# Interface mutations in a minibinder against Pcc1

The target was the KEOPS complex subunit Pcc1 from Halobacteriales: MPANETVLEFEYNDDATAALVAESVRPEVGEIASDRSTTSLRCDGATVVVTVAADDRIALRAGANTWLRLVAVAERTRGLVSGS

The starting design was a 94-residue minibinder: DSKLSAEEVVELLLDILFELLELFDDDDDDEEYELEISINYPDGIGFFRIRLNKASVEPLKEILKQAIEAGDVSSVELRVKIKNFTVRIIASLQ

Predicted complex (target, then binder):
Amino acid sequence: MPANETVLEFEYNDDATAALVAESVRPEVGEIASDRSTTSLRCDGATVVVTVAADDRIALRAGANTWLRLVAVAERTRGLVSGS
Amino acid sequence: DSKLSAEEVVELLLDILFELLELFDDDDDDEEYELEISINYPDGIGFFRIRLNKASVEPLKEILKQAIEAGDVSSVELRVKIKNFTVRIIASLQ
Repeated sequence: MPANETVLEFEYNDDATAALVAESVRPEVGEIASDRSTTSLRCDGATVVVTVAADDRIALRAGANTWLRLVAVAERTRGLVSGS
Repeated sequence: DSKLSAEEVVELLLDILFELLELFDDDDDDEEYELEISINYPDGIGFFRIRLNKASVEPLKEILKQAIEAGDVSSVELRVKIKNFTVRIIASLQ
């Protein structure tokens, strides 16, 4: 197991919203995994939890930022994070 | 050599934090965010709450570096509230 781990937790207002976001991004889990990092996704009530494990900072950052972009797209597509 | 240094942990967390703000921030009106920082030591937790903006990054870097260097840190957590949800970014050191 890699020695370093970064966890991103996206806490929503309700369980249904978290579940929709998690299911929108779940098909991409296999696409995110690489030979430099291991990643996982779970939904815990109203919180979407993403874990990235890697041995170096660059791999951790790359994995985390890819997840951030995927969640941002899922939220914009669903209108969850509207600037209005 | 799989263990990140204090400086590397700080850079990792700040890189992720600013990418988060870039992606989820409307940024029309208020550029300040309330950031909560939790640092886990073997015998306790260091907790800090600060206001973050583009101009105040260096004080944050110094606070995090000093706090991580003060003990055997097992994890560092940044928590920031974005309009409709809260994001926690956690770096665990093993």

The site comprised a target strand, Asn4 to Glu11, and an adjacent helical face. On that face, target Leu60, Ala64, Leu68, Val71 and Ala72 formed a nonpolar surface bordered by target Arg57, Arg61 and Arg69. The binder laid its first helix against this surface and paired its fourth strand with the target strand.

All structures and binding effects were computed from modelled interfaces, not measured. Each variant was made from, and compared with, the best design so far, called the reference. Residues belong to the binder unless assigned to the target.

## L4Y+I89V

Versus the reference, L4Y+I89V was predicted to bind far worse. Leu4, in the N-terminal loop, had rested against target Asn4, Asp56 and Arg57. Tyr4 hydrogen-bonded to target Asn4 but left target Asp56, while Glu11 and Asp15 both lost target Arg57. On the strand, the smaller Val89 still touched target Leu8. The tyrosine may have disturbed its neighbors, but neither mutation was tested alone.

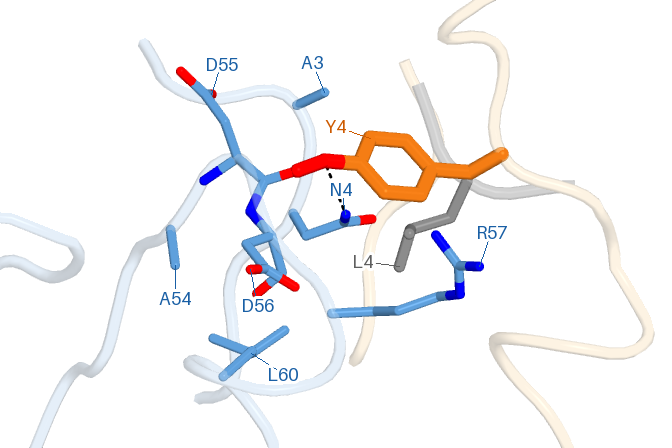
L4Y, with the old side chain gray and the new one orange, near target Asn4, Asp56 and Arg57 in blue. Throughout, dashed lines are the polar contacts of just the one model drawn; only those that persist from model to model count as bonds in the text.

## S2N

With S2N, the complex was expected to be about as stable as before. Like serine, Asn2 touched target Asp55 and made a backbone hydrogen bond to target Asn4, suggesting that either small polar residue suited this loop position.

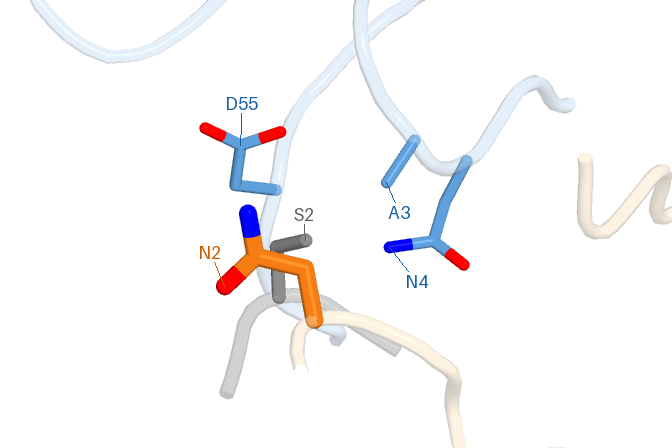
S2N beside target Ala3, Asn4 and Asp55.

## I89Y

The prediction for I89Y was far poorer binding. Ile89 had packed against target Leu8 from the fourth strand, where a bulky, polar-tipped ring may not fit. The variant could not be placed reliably, so its contacts were unknown.

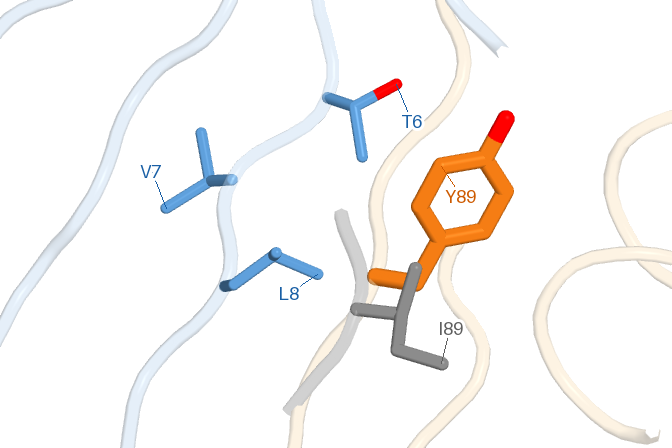
I89Y beside target Thr6, Val7 and Leu8.

## K3E+I16L

K3E+I16L yielded a binder predicted to grip the target less firmly than the reference. Loop residue Lys3 had only grazed target Asn4, and Glu3 made no lasting contact. In the helix, Leu16 kept the contact of Ile16 with target Ala64 and also reached target Leu68. These contacts did not explain the decline.

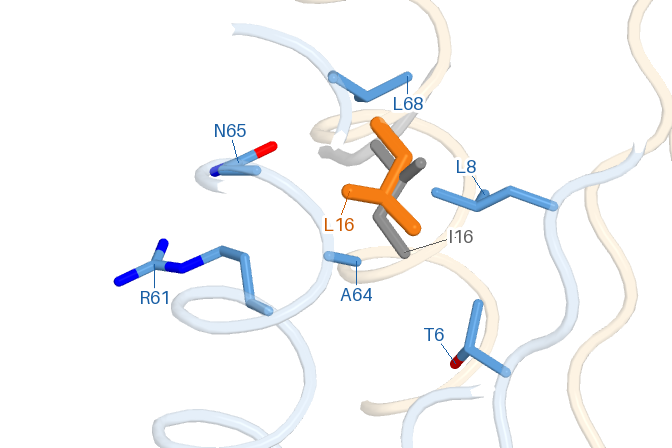
I16L near target Leu8, Ala64 and Leu68.

## E19R+L93I

Relative to the reference, E19R+L93I was modelled as binding about equally well. Helix residue Glu19 had lain against target Asn65 and Leu68 and formed a salt bridge with target Arg69. Arg19 retained only target Leu68, and the bridge from Asp15 to target Arg57 also disappeared. Loop position 93 had no steady partner before or after. Why the losses were tolerated was unclear.

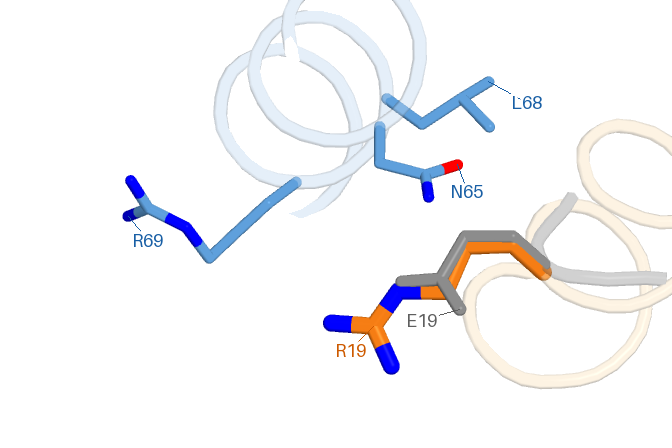
E19R beside target Asn65, Leu68 and Arg69.

## F24A+T86M

With F24A+T86M, the predicted complex was far less stable, and no dependable arrangement emerged. Phe24 had covered target Val71 and Ala72 from the helix, while Thr86 had paired its backbone with target Glu11. Removing the aromatic ring plausibly left nonpolar surface exposed, although the methionine may also have contributed.

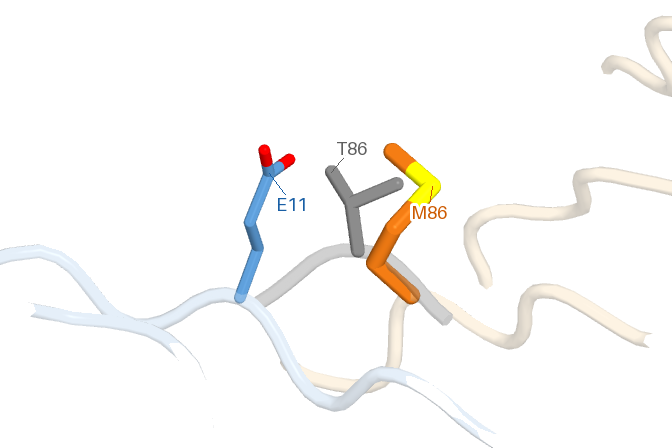
T86M near target Glu11, with the variant laid onto the reference pose.

## T86K

For T86K, predicted binding was essentially unaffected. Lys86 preserved the backbone hydrogen bond with target Glu11 and added packing against it, but formed no salt bridge. The role of this position therefore seemed to rest mainly on its backbone.

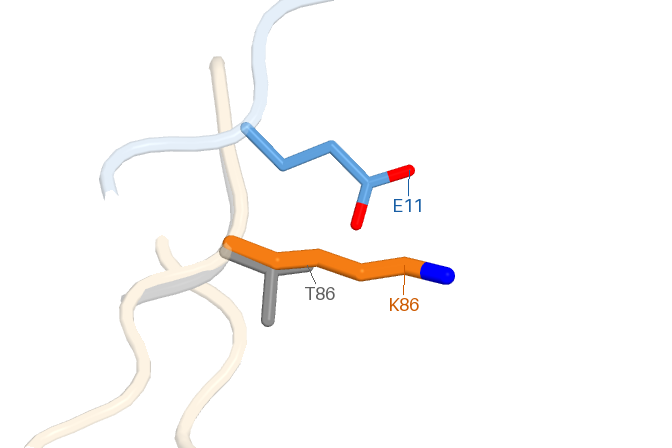
T86K beside target Glu11.

## S92P

S92P gave a binder expected to hold the target about as firmly as the reference. Proline lacks an amide hydrogen, and the backbone bond from Ser92 to target Glu5 gave way to simple packing. Pairing at this end of the strand may have contributed little.

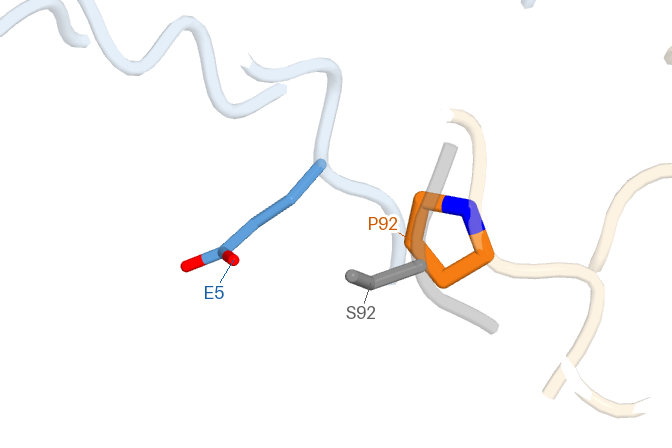
S92P beside target Glu5.

## E19A+L20F

Versus the reference, E19A+L20F was predicted to bind worse. Ala19 lost the salt bridge to target Arg69 and only brushed target Asn65 and Leu68, while Phe20 met target Leu68 as leucine had. Further along the helix, Glu11, Leu12 and Asp15 all lost target Arg57. The helix may have sat less well, through either mutation or both.

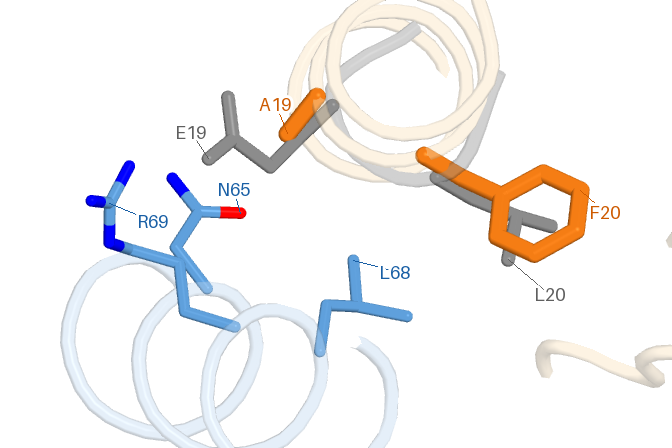
E19A+L20F beside target Asn65, Leu68 and Arg69.

## R88E

Once the binder acquired R88E, the complex was predicted to be more stable, and this variant replaced the starting design as the reference. Arg88 had formed both a backbone hydrogen bond and a salt bridge with target Glu9. Glu88 instead paired with target Val7, as the strand register slid by two residues.

In the shifted pose, Asn84 paired with target Glu11, Thr86 with target Glu9 and Ile90 with target Glu5. New salt bridges joined Lys81 to target Glu11 and Glu8 to target Arg57, which lost its contacts with binder Glu11, Leu12 and Asp15. Glu88 remained near the like-charged target Glu9, so the gain probably came from the rearrangement rather than from local attraction.

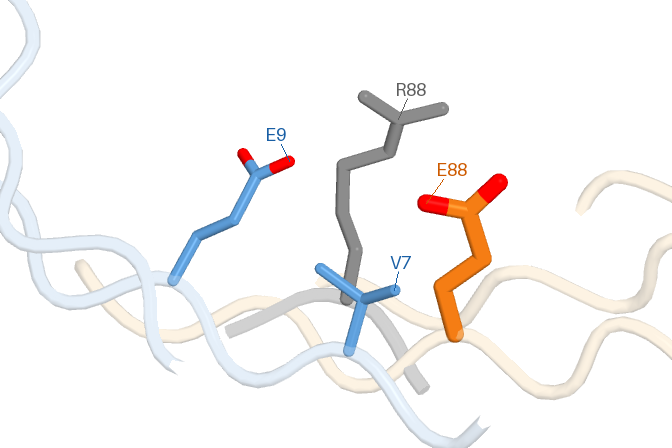
R88E near target Val7 and Glu9, with the old binder laid onto the new pose.

## N84G+I90S

The computed result for N84G+I90S was far poorer binding. Loop residue Asn84 had hydrogen-bonded to the backbone of target Glu11, whereas Gly84 scarcely reached it. The pose shifted, and position 90 returned from target Glu5 to target Val7. Lys81 lost target Glu11, Phe85 lost target Phe10 and Thr86 lost its pairing with target Glu9. Despite added packing by Leu4 and Phe24, the new register appeared to have come undone.

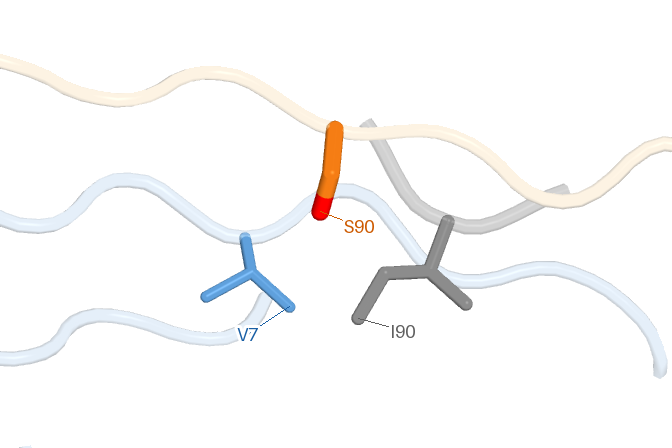
I90S near target Val7, with the old binder laid onto the new pose.

## S2N on the R88E background

S2N yielded a binder predicted to grip about as firmly as the reference. Asn2 kept the contacts of serine with target Asn4 and Asp55 and also touched target Ala3, without evident benefit.

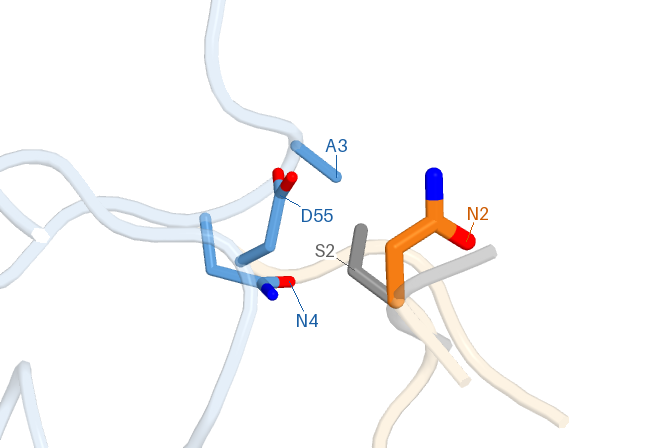
S2N near target Ala3, Asn4 and Asp55.

## N84G+S92L

Compared with the reference, N84G+S92L was modelled as binding worse. Gly84 again gave up the hydrogen bonds to target Glu11. Ser92 had bonded to target Ala3 and Asn4, but Leu92 paired with target Glu5, as in the starting register. Glu11 replaced Glu8 in bridging to target Arg57, and Lys81 and Phe85 lost target Glu11 and Phe10, respectively. Both variants containing Gly84 shifted, suggesting that Asn84 secured the register, although N84G was never isolated.

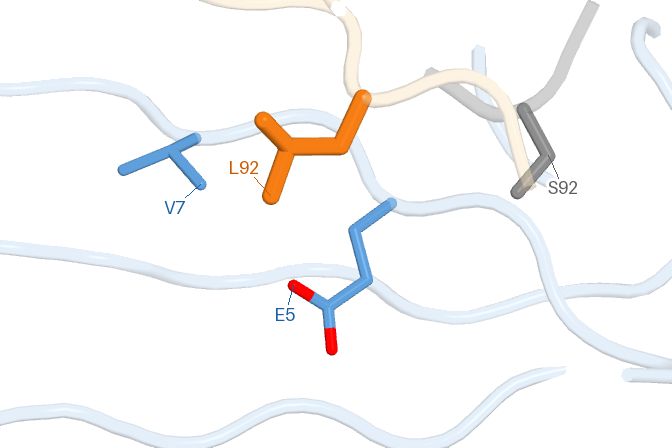
S92L near target Glu5 and Val7, with the old binder laid onto the new pose.

## I16A

With I16A, the complex was expected to be far less stable, and the binder's position became uncertain. Ile16 had covered target Ala64, and a second alanine opposite so small a residue probably left a cavity. The earlier decline with K3E+I16L hinted that shape might matter as well as size.

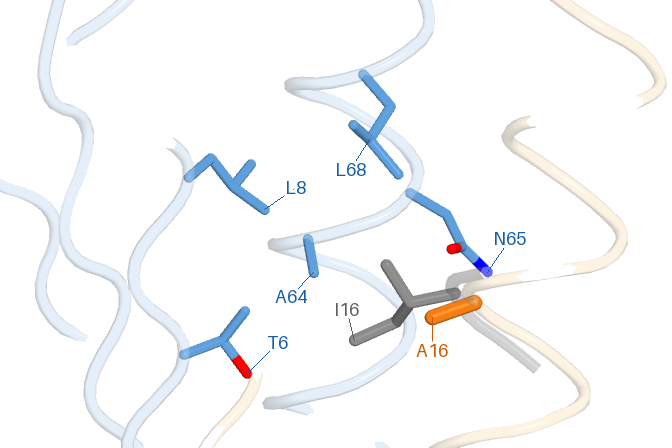
I16A near target Leu8, Ala64 and Leu68.

## R79L

The prediction for R79L was much poorer binding. In the reference, Arg79 reached from the third strand to form a salt bridge with target Glu9, whereas Leu79 found no steady partner. The pose moved, separating Glu8 from target Arg57 and breaking the bonds of Lys81 and Asn84 with target Glu11. The arginine may have supported the register by offsetting repulsion between Glu88 and target Glu9.

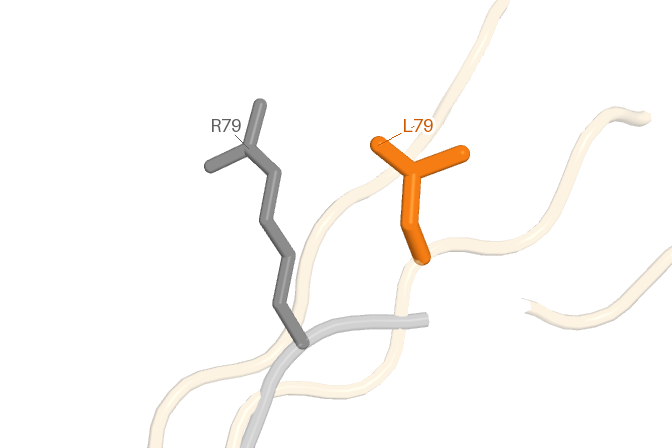
R79L, with the old binder laid onto the new pose and no target residue close enough to draw.

## D1S+I90S

D1S+I90S produced a binder predicted to grip the target more firmly, and it became the reference. Asp1 had made no steady contact, and Ser1 only grazed target Asp55. Ser90 kept the backbone bond of Ile90 with target Glu5. Leu12 regained target Arg57 and Phe24 gained target Phe10 and Leu68, while Leu23 left target Ala72.

Better helix packing or removal of a negative charge near target Asp55 could have helped, but neither mutation could be credited alone. Ser90 was evidently compatible with this register in a design that retained Asn84.

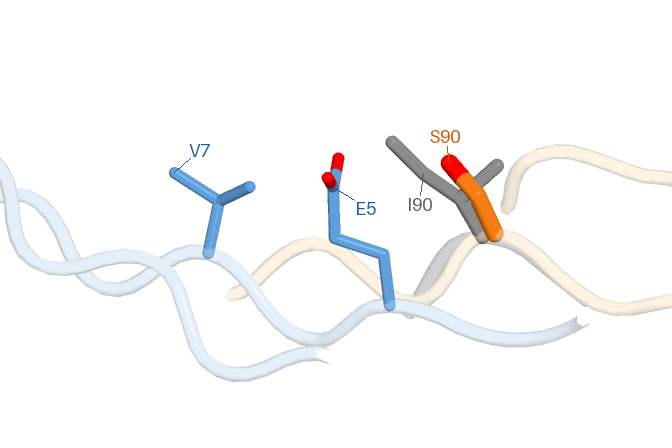
I90S beside target Glu5 and Val7.

## E19R

Versus the reference, E19R was predicted to bind far worse. Arg19 kept target Leu68 but lost target Asn65 and the salt bridge to target Arg69. Leu23 moved from target Arg69 to target Ala72, Leu12 lost target Arg57 and Phe24 lost target Phe10. Placing a positive charge near target Arg69 may have unsettled the helix. Because E19R+L93I had been tolerated in the starting design, the cost apparently depended on the pose or surrounding sequence.

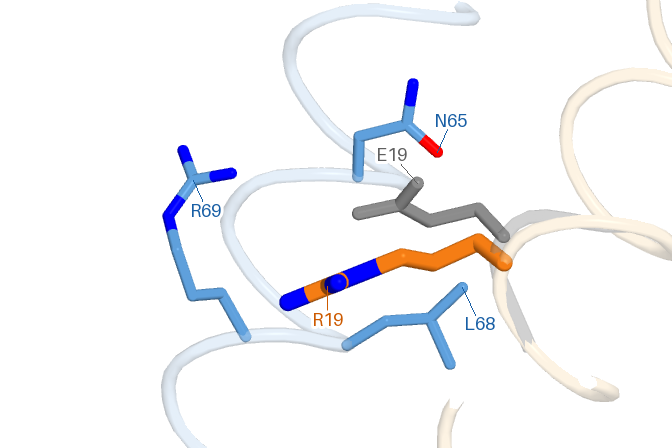
E19R near target Asn65, Leu68 and Arg69.

## Final design and interface preferences

The best design carried D1S+R88E+I90S and was predicted to bind far better than the start, with a confidently modelled interface.

Final sequence: SSKLSAEEVVELLLDILFELLELFDDDDDDEEYELEISINYPDGIGFFRIRLNKASVEPLKEILKQAIEAGDVSSVELRVKIKNFTVEISASLQ

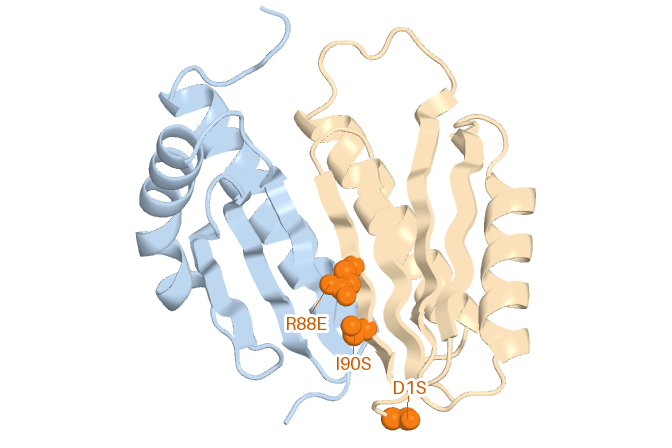
The final complex, with the target pale blue, the binder pale orange and the side chains changed by D1S+R88E+I90S as orange spheres.

Against the target helix, the predictions favored nonpolar side chains: Leu12, Ile16 over target Ala64, and Leu20, Leu23 and aromatic Phe24 around target Leu68. Acidic Glu8, Asp15 and Glu19 bordered them, meeting target Arg57, Arg61 and Arg69, respectively.

Along the target strand, they favored backbone pairing of Asn84, Thr86, Glu88 and Ser90 with target Glu11, Glu9, Val7 and Glu5, supported by basic Arg79 opposite target Glu9. Position 2 accepted serine or asparagine. The predictions argued against shrinking Ile16, replacing Arg79 with a nonpolar residue, placing tyrosine at 89 or reversing the charge of Glu19 in the final pose. Glycine at 84 and alanine at 24 also appeared unfavorable, though only on the evidence of paired mutations.